Engineer: The target is an AcrR-family DNA-binding transcriptional regulator from Actinomycetes, possibly just one domain of it: MALNGRKAQAARNDEIIVAAAREVFIADPSAPIAAVADHAGVGISALYRRYPSKDDLLRKLCFDGLMTHIETLEAALADDGDAWTVFETFMRRVVEKDTHSITIALAGKFTPSEELYDAAARAGRLGTELMDRTRKAGAIRADFSDADLGAVFEQLAAIHIGDEERTSALRQRYLTLVLDGLRTATTPLPGTPPTLEERAQRWAVP

The starting binder is a nanobody: EVQLVESGGGVVQPGGSLRLSCVASRINISYLPMAWYRQTPGNQRDWLATIQPKGSTDYADSVKGRFTVSRDNAKNTVYLQMNSLRPEDTALYYCRDPISDYWGQGTLVTVSS

A model of the two together, with the target as the first chain:
Amino acid sequence: MALNGRKAQAARNDEIIVAAAREVFIADPSAPIAAVADHAGVGISALYRRYPSKDDLLRKLCFDGLMTHIETLEAALADDGDAWTVFETFMRRVVEKDTHSITIALAGKFTPSEELYDAAARAGRLGTELMDRTRKAGAIRADFSDADLGAVFEQLAAIHIGDEERTSALRQRYLTLVLDGLRTATTPLPGTPPTLEERAQRWAVP
Amino acid sequence: EVQLVESGGGVVQPGGSLRLSCVASRINISYLPMAWYRQTPGNQRDWLATIQPKGSTDYADSVKGRFTVSRDNAKNTVYLQMNSLRPEDTALYYCRDPISDYWGQGTLVTVSS
Repeated sequence: MALNGRKAQAARNDEIIVAAAREVFIADPSAPIAAVADHAGVGISALYRRYPSKDDLLRKLCFDGLMTHIETLEAALADDGDAWTVFETFMRRVVEKDTHSITIALAGKFTPSEELYDAAARAGRLGTELMDRTRKAGAIRADFSDADLGAVFEQLAAIHIGDEERTSALRQRYLTLVLDGLRTATTPLPGTPPTLEERAQRWAVP
Repeated sequence: EVQLVESGGGVVQPGGSLRLSCVASRINISYLPMAWYRQTPGNQRDWLATIQPKGSTDYADSVKGRFTVSRDNAKNTVYLQMNSLRPEDTALYYCRDPISDYWGQGTLVTVSS
């Protein structure tokens, strides 16, 4: 099905706005929405027609990141292959796609919508299912939990060295150390994983 | 295990009022957003209202001005005050912790003459 010229132009403009917003807000979550219009090369009135508030744009960015993460989880859960290989592939794809940089940068900076809460809940359930399957297969250490998984992605997302290609390569380099520690380590993890309350505080809105 | 228990449902005439309660146990809701939903037979659950930890609220257009969500963190409880009830408000009402995706069992509200 082909879009007409006006719909096709609107779709391309939205992609440009979203990409610019992602770059701007990962670099500076407090940036004004005008910085997005400047970076995207679009008029500020066109931006406001698509996204009437900064919160609307932030919700879109986080939702897109969550949907990508969900797709990656679904692909892993549909894969009947070797449990370690499935898990490793999942981990590498999440880091490659960088599904976490935008949500980490924006946590607590806007009021989540119902839709965003639903996406986060779905991602959590799928993540628990994948982790349960992987542990039951004996493919990863028993003391690593689904609550710990987010922290692994967060620390890799914090890496920003060189251009995008170089940053991606370094994230994969350090993910390899993490994966080795998940597969073969015998030293017990100290303490307990993050609680639900601790994780929720990050998203608390005044 | 975490439990959310709704109460306060019942039968009321159009134009009437009800106050629903949701008591949480084994989770401290002081730092959590809490939400109310409702479900009619054969339909998905509809979001109604959310209250943030510090008290800010948001409402679906269908209930704005008629329903008020509030919280009492000392009692680990969230409330839904429903005024000017209409027959279309007849539904099973649920509270939810949207962060951890816990749901209550629901409390039935019937609005009929």

How does it sit?

Analyst: All structures and effects on binding here come from computational prediction, not measurement. Numbering runs sequentially along each chain. The binder's P33 in CDR1 and P98 and I99 in CDR3 gather around target Y117, while framework Y37 and W47 lie against target E114. In CDR3, R96 forms a salt bridge with target D118, and D101 with target R125. CDR1 also reaches the target's E197 and Q201, and CDR2 its terminal P206.

Engineer: The first step is P98->S, in the binder's CDR3. What happens?

Analyst: It is computed to be favorable, and the variant becomes the parent, the design that later substitutions are made on and compared with. Proline only rests against target Y117. Serine keeps that contact and adds a hydrogen bond to target E114, as does the binder's T50. A small hydroxyl group probably suits this spot beside a carboxylate.

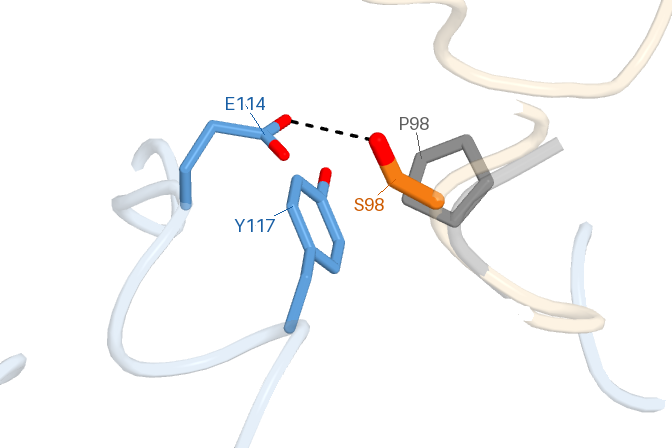
P98->S beside target E114 and Y117, with the old side chain gray, the new one orange and the target's residues blue. Only one of the repeated predictions is pictured each time, with dashes for its possible hydrogen bonds; the description keeps to bonds found in a majority of the models.

Engineer: What about Q52->F in CDR2?

Analyst: That scores far below the parent. Glutamine hydrogen-bonds to target Y117 and touches target V205, whereas the variant has no reliably predicted placement. Phenylalanine cannot make that bond, and its rigid ring may fit poorly.

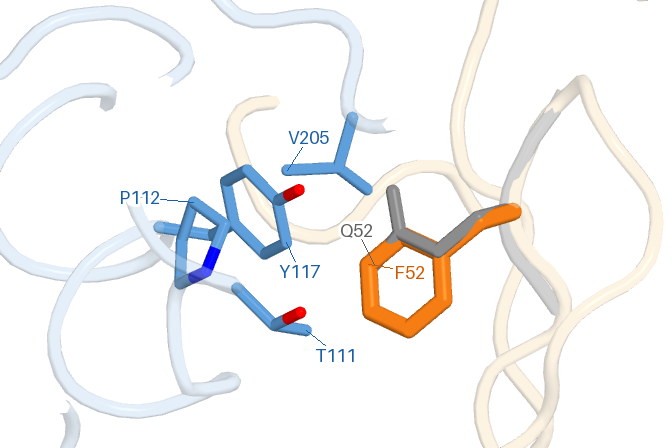
Q52->F laid onto the parent's pose, with target T111, P112, Y117 and V205.

Engineer: And L32->F in CDR1?

Analyst: It is computed to be strongly unfavorable, so leucine stays. That leucine only grazes target A200, and with phenylalanine the position of the binder becomes uncertain. The loss of so slight a contact doesn't explain the result.

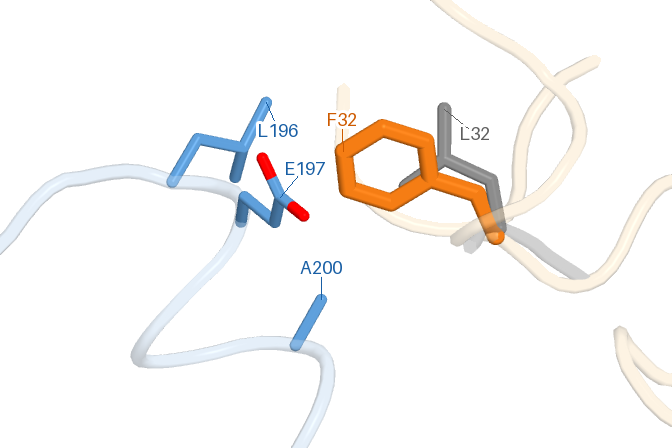
L32->F laid onto the parent's pose, near target L196, E197 and A200.

Engineer: How does S98->G compare?

Analyst: Far below the parent. Glycine has no side chain to hydrogen-bond with target E114 or lean on target Y117, and no dependable binding arrangement emerges. It may also leave CDR3 too flexible.

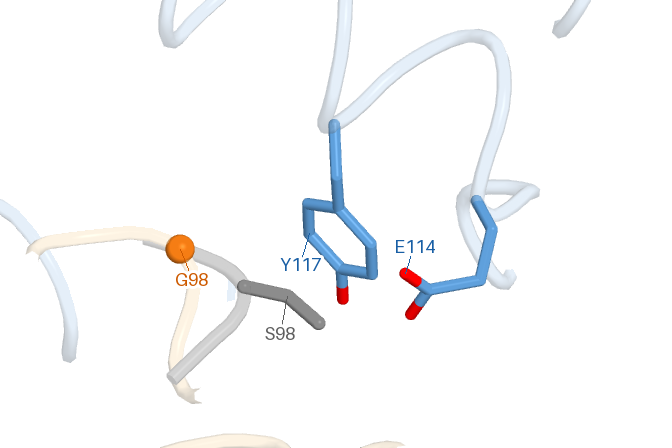
S98->G laid onto the parent's pose, beside target E114 and Y117.

Engineer: What does Y31->R do in CDR1?

Analyst: The substitution is computed to be very unfavorable. In this parent the tyrosine lies against target E197 and A200. Arginine could in principle pair with that glutamate, yet the predicted complex is unreliable. The broad ring may matter more here than a complementary charge.

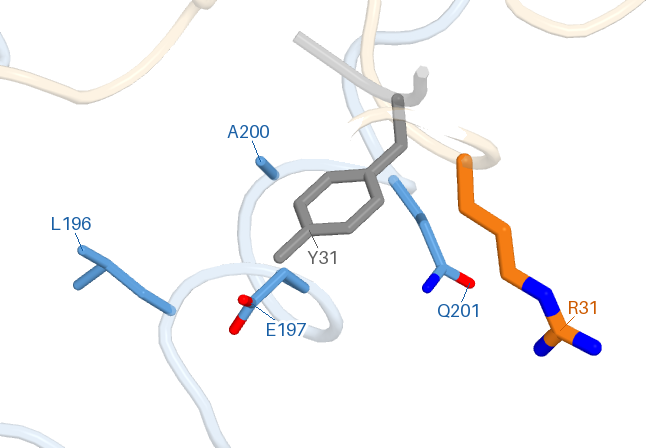
Y31->R near target L196, E197, A200 and Q201.

Engineer: Next is R96->T, in CDR3.

Analyst: This scores well below the parent, by a large margin. Arginine forms salt bridges with target E114 and D118, about a helical turn apart. Threonine is short and neutral, so it cannot replace them, which is probably why the binder finds no convincing position.

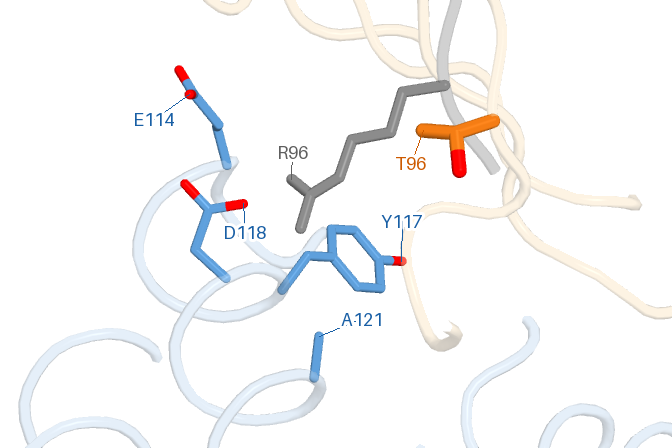
R96->T with target E114, Y117, D118 and A121.

Engineer: How does P33->M fare in CDR1?

Analyst: It is computed to be highly unfavorable. Proline sits against the ring of target Y117, and with methionine the docking is left in doubt. Both are nonpolar, so proline's compact shape or its restraint of the backbone may be what counts.

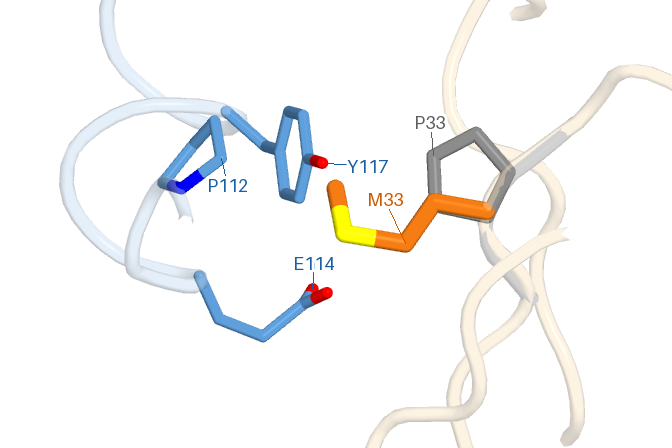
P33->M laid onto the parent's pose, with target P112, E114 and Y117.

Engineer: What about Q52->Y?

Analyst: The variant falls far below the parent. Glutamine's hydrogen bond to target Y117 and its contact with V205 give way to an unreliable model. Tyrosine can hydrogen-bond, but its hydroxyl sits at the far end of a rigid ring. Together with the phenylalanine result, this suggests that a slim, flexible polar side chain fits better than an aromatic one.

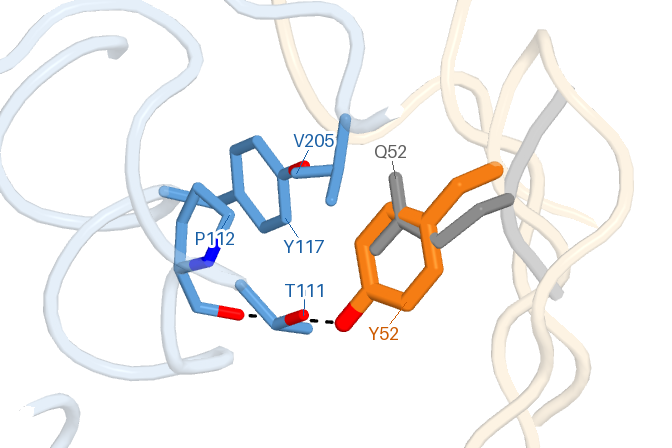
Q52->Y with target T111, P112, Y117 and V205.

Engineer: And I99->F in CDR3?

Analyst: That scores far above the parent and takes its place. Isoleucine touches target Y117, while phenylalanine settles among target L196, R199, A200 and W203. That helix offers a largely nonpolar surface, to which the arginine's hydrocarbon stem can contribute. The larger, flat ring likely covers a patch that isoleucine leaves unused.

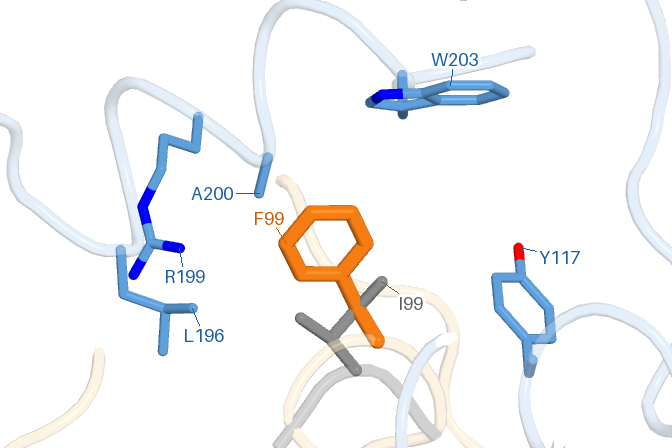
I99->F with target Y117, L196, R199, A200 and W203.

Engineer: With S98 and F99 in the parent, what does S98->V do?

Analyst: It is computed to be strongly unfavorable. Valine still meets target Y117, but serine's hydrogen bond to target E114 is gone. A nonpolar branch is probably a poor neighbor for that carboxylate.

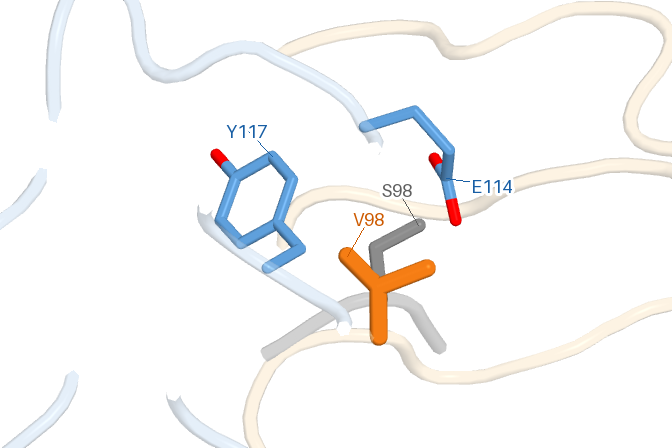
S98->V beside target E114 and Y117.

Engineer: And S98->T?

Analyst: Threonine also scores far below the parent. It retains the contact with target Y117 but, despite its hydroxyl, makes no hydrogen bond to E114. The binder's Q52 loses touch with target T111 as well. The extra methyl may turn the hydroxyl away or shift the loop. Of the residues tried here, only serine makes the bond.

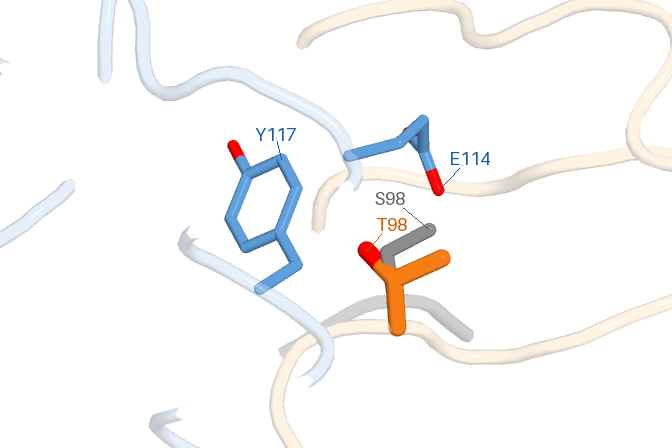
S98->T beside target E114 and Y117.

Engineer: What is the outcome of Y31->L?

Analyst: It is computed to be unfavorable, though less severely than the other setbacks so far. Tyrosine rests on target Q201 in this parent, and leucine contacts target E197 instead. Leucine may preserve some of the packing without matching the ring's reach along the helix.

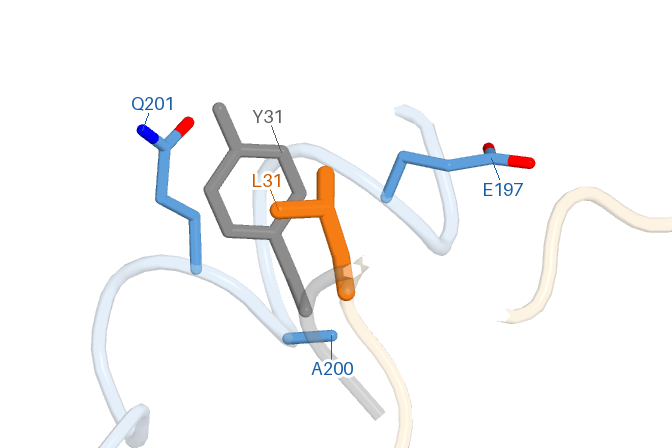
Y31->L near target E197, A200 and Q201.

Engineer: How about P33->A?

Analyst: It lands far below the parent. Proline's ring lies against target Y117, and with alanine the binder cannot be placed with any assurance. Since both a smaller and a longer side chain fare badly, the likely requirement is proline's own shape or stiffness.

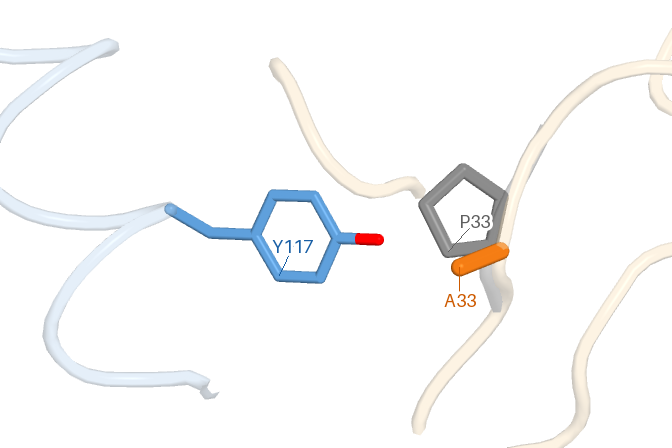
P33->A laid onto the parent's pose, beside target Y117.

Engineer: What does Y31->E give?

Analyst: A change computed to be very unfavorable. The ring that meets target Q201 is removed, and no trustworthy arrangement results. Repulsion from target E197 could contribute, but arginine does badly too, so charge sign alone is not the explanation. Across these variants, an uncharged, broad side chain seems preferred.

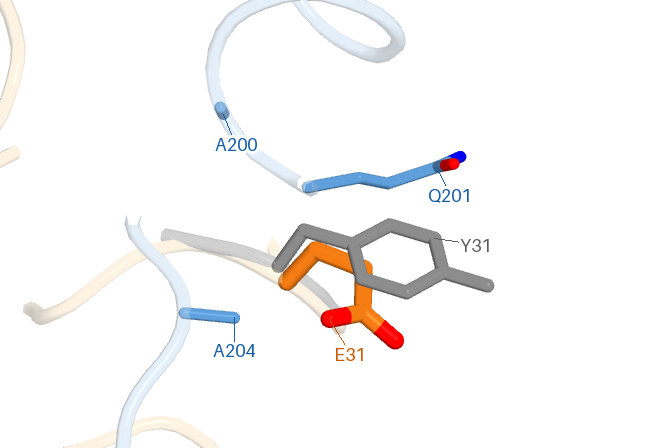
Y31->E laid onto the parent's pose, near target A200, Q201 and A204.

Engineer: How does R96->K score?

Analyst: Far below the parent. Arginine bridges target E114 and D118, but lysine holds no lasting contact with the target, although it has the same charge. Elsewhere in the binder, S98 loses its hydrogen bond to E114, Q52 leaves T111, and F99 gives up R199 and picks up Y117. Arginine's wide guanidinium group probably spans both acids in a way lysine's amine cannot, steadying the surrounding interface.

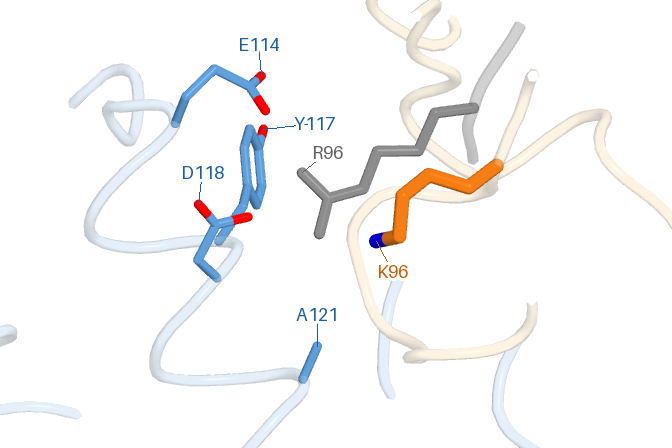
R96->K with target E114, Y117, D118 and A121.

Engineer: What does L32->F do on the present parent?

Analyst: Here it is computed to be favorable, and it is carried forward. Leucine only skims target A200, whereas phenylalanine lies against target L196, E197 and A200. The same substitution scored far below the earlier parent, which differs only in having isoleucine at 99, so its effect depends on F99. Both rings contact L196 and A200, and F99 may seat the binder so that F32 can extend the same nonpolar patch.

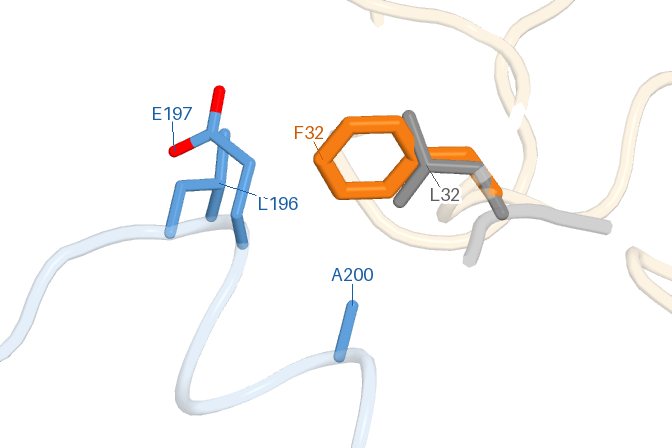
L32->F with target L196, E197 and A200.

Engineer: And R96->Y?

Analyst: It scores far below the parent. The salt bridges to target E114 and D118 disappear, and tyrosine merely brushes target A121. The binder's Y37 gains a hydrogen bond to D118 and its S100 meets L196, but F99 loses L196. Those new contacts apparently cannot make up for the missing arginine.

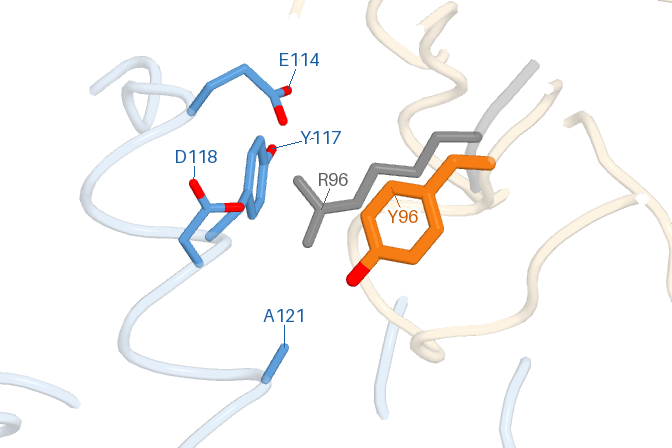
R96->Y with target E114, Y117, D118 and A121.

Engineer: Which design comes out best overall?

Analyst: The one carrying P98->S, I99->F and L32->F. It scores far above the starting design, and its interface is predicted with confidence. Its sequence is: EVQLVESGGGVVQPGGSLRLSCVASRINISYFPMAWYRQTPGNQRDWLATIQPKGSTDYADSVKGRFTVSRDNAKNTVYLQMNSLRPEDTALYYCRDSFSDYWGQGTLVTVSS

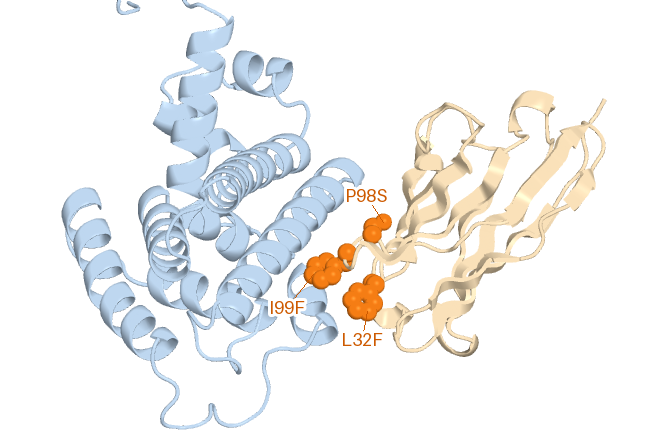
The whole final complex, with the target pale blue, the binder pale orange and the side chains that differ from the start as orange spheres.

Engineer: So what does this target want from a binder?

Analyst: At the target's acidic E114 and D118, the predictions favor arginine at binder position 96 to bridge both, and serine at 98 to hydrogen-bond with E114. Around target Y117 they favor proline at 33 and glutamine at 52. On the helix from L196 to W203 they favor aromatic rings: phenylalanine at 99, phenylalanine at 32 once F99 is present, and tyrosine at 31. The binder's Y37, W47 and T50 also engage E114, K54 touches V205 and D101 pairs with R125, though no step tests those positions.

The predictions argue against aromatics at 52, charged residues or leucine at 31, methionine or alanine at 33, and glycine or a branched side chain at 98. They also disfavor threonine, tyrosine and even lysine at 96, and phenylalanine at 32 while position 99 is still isoleucine.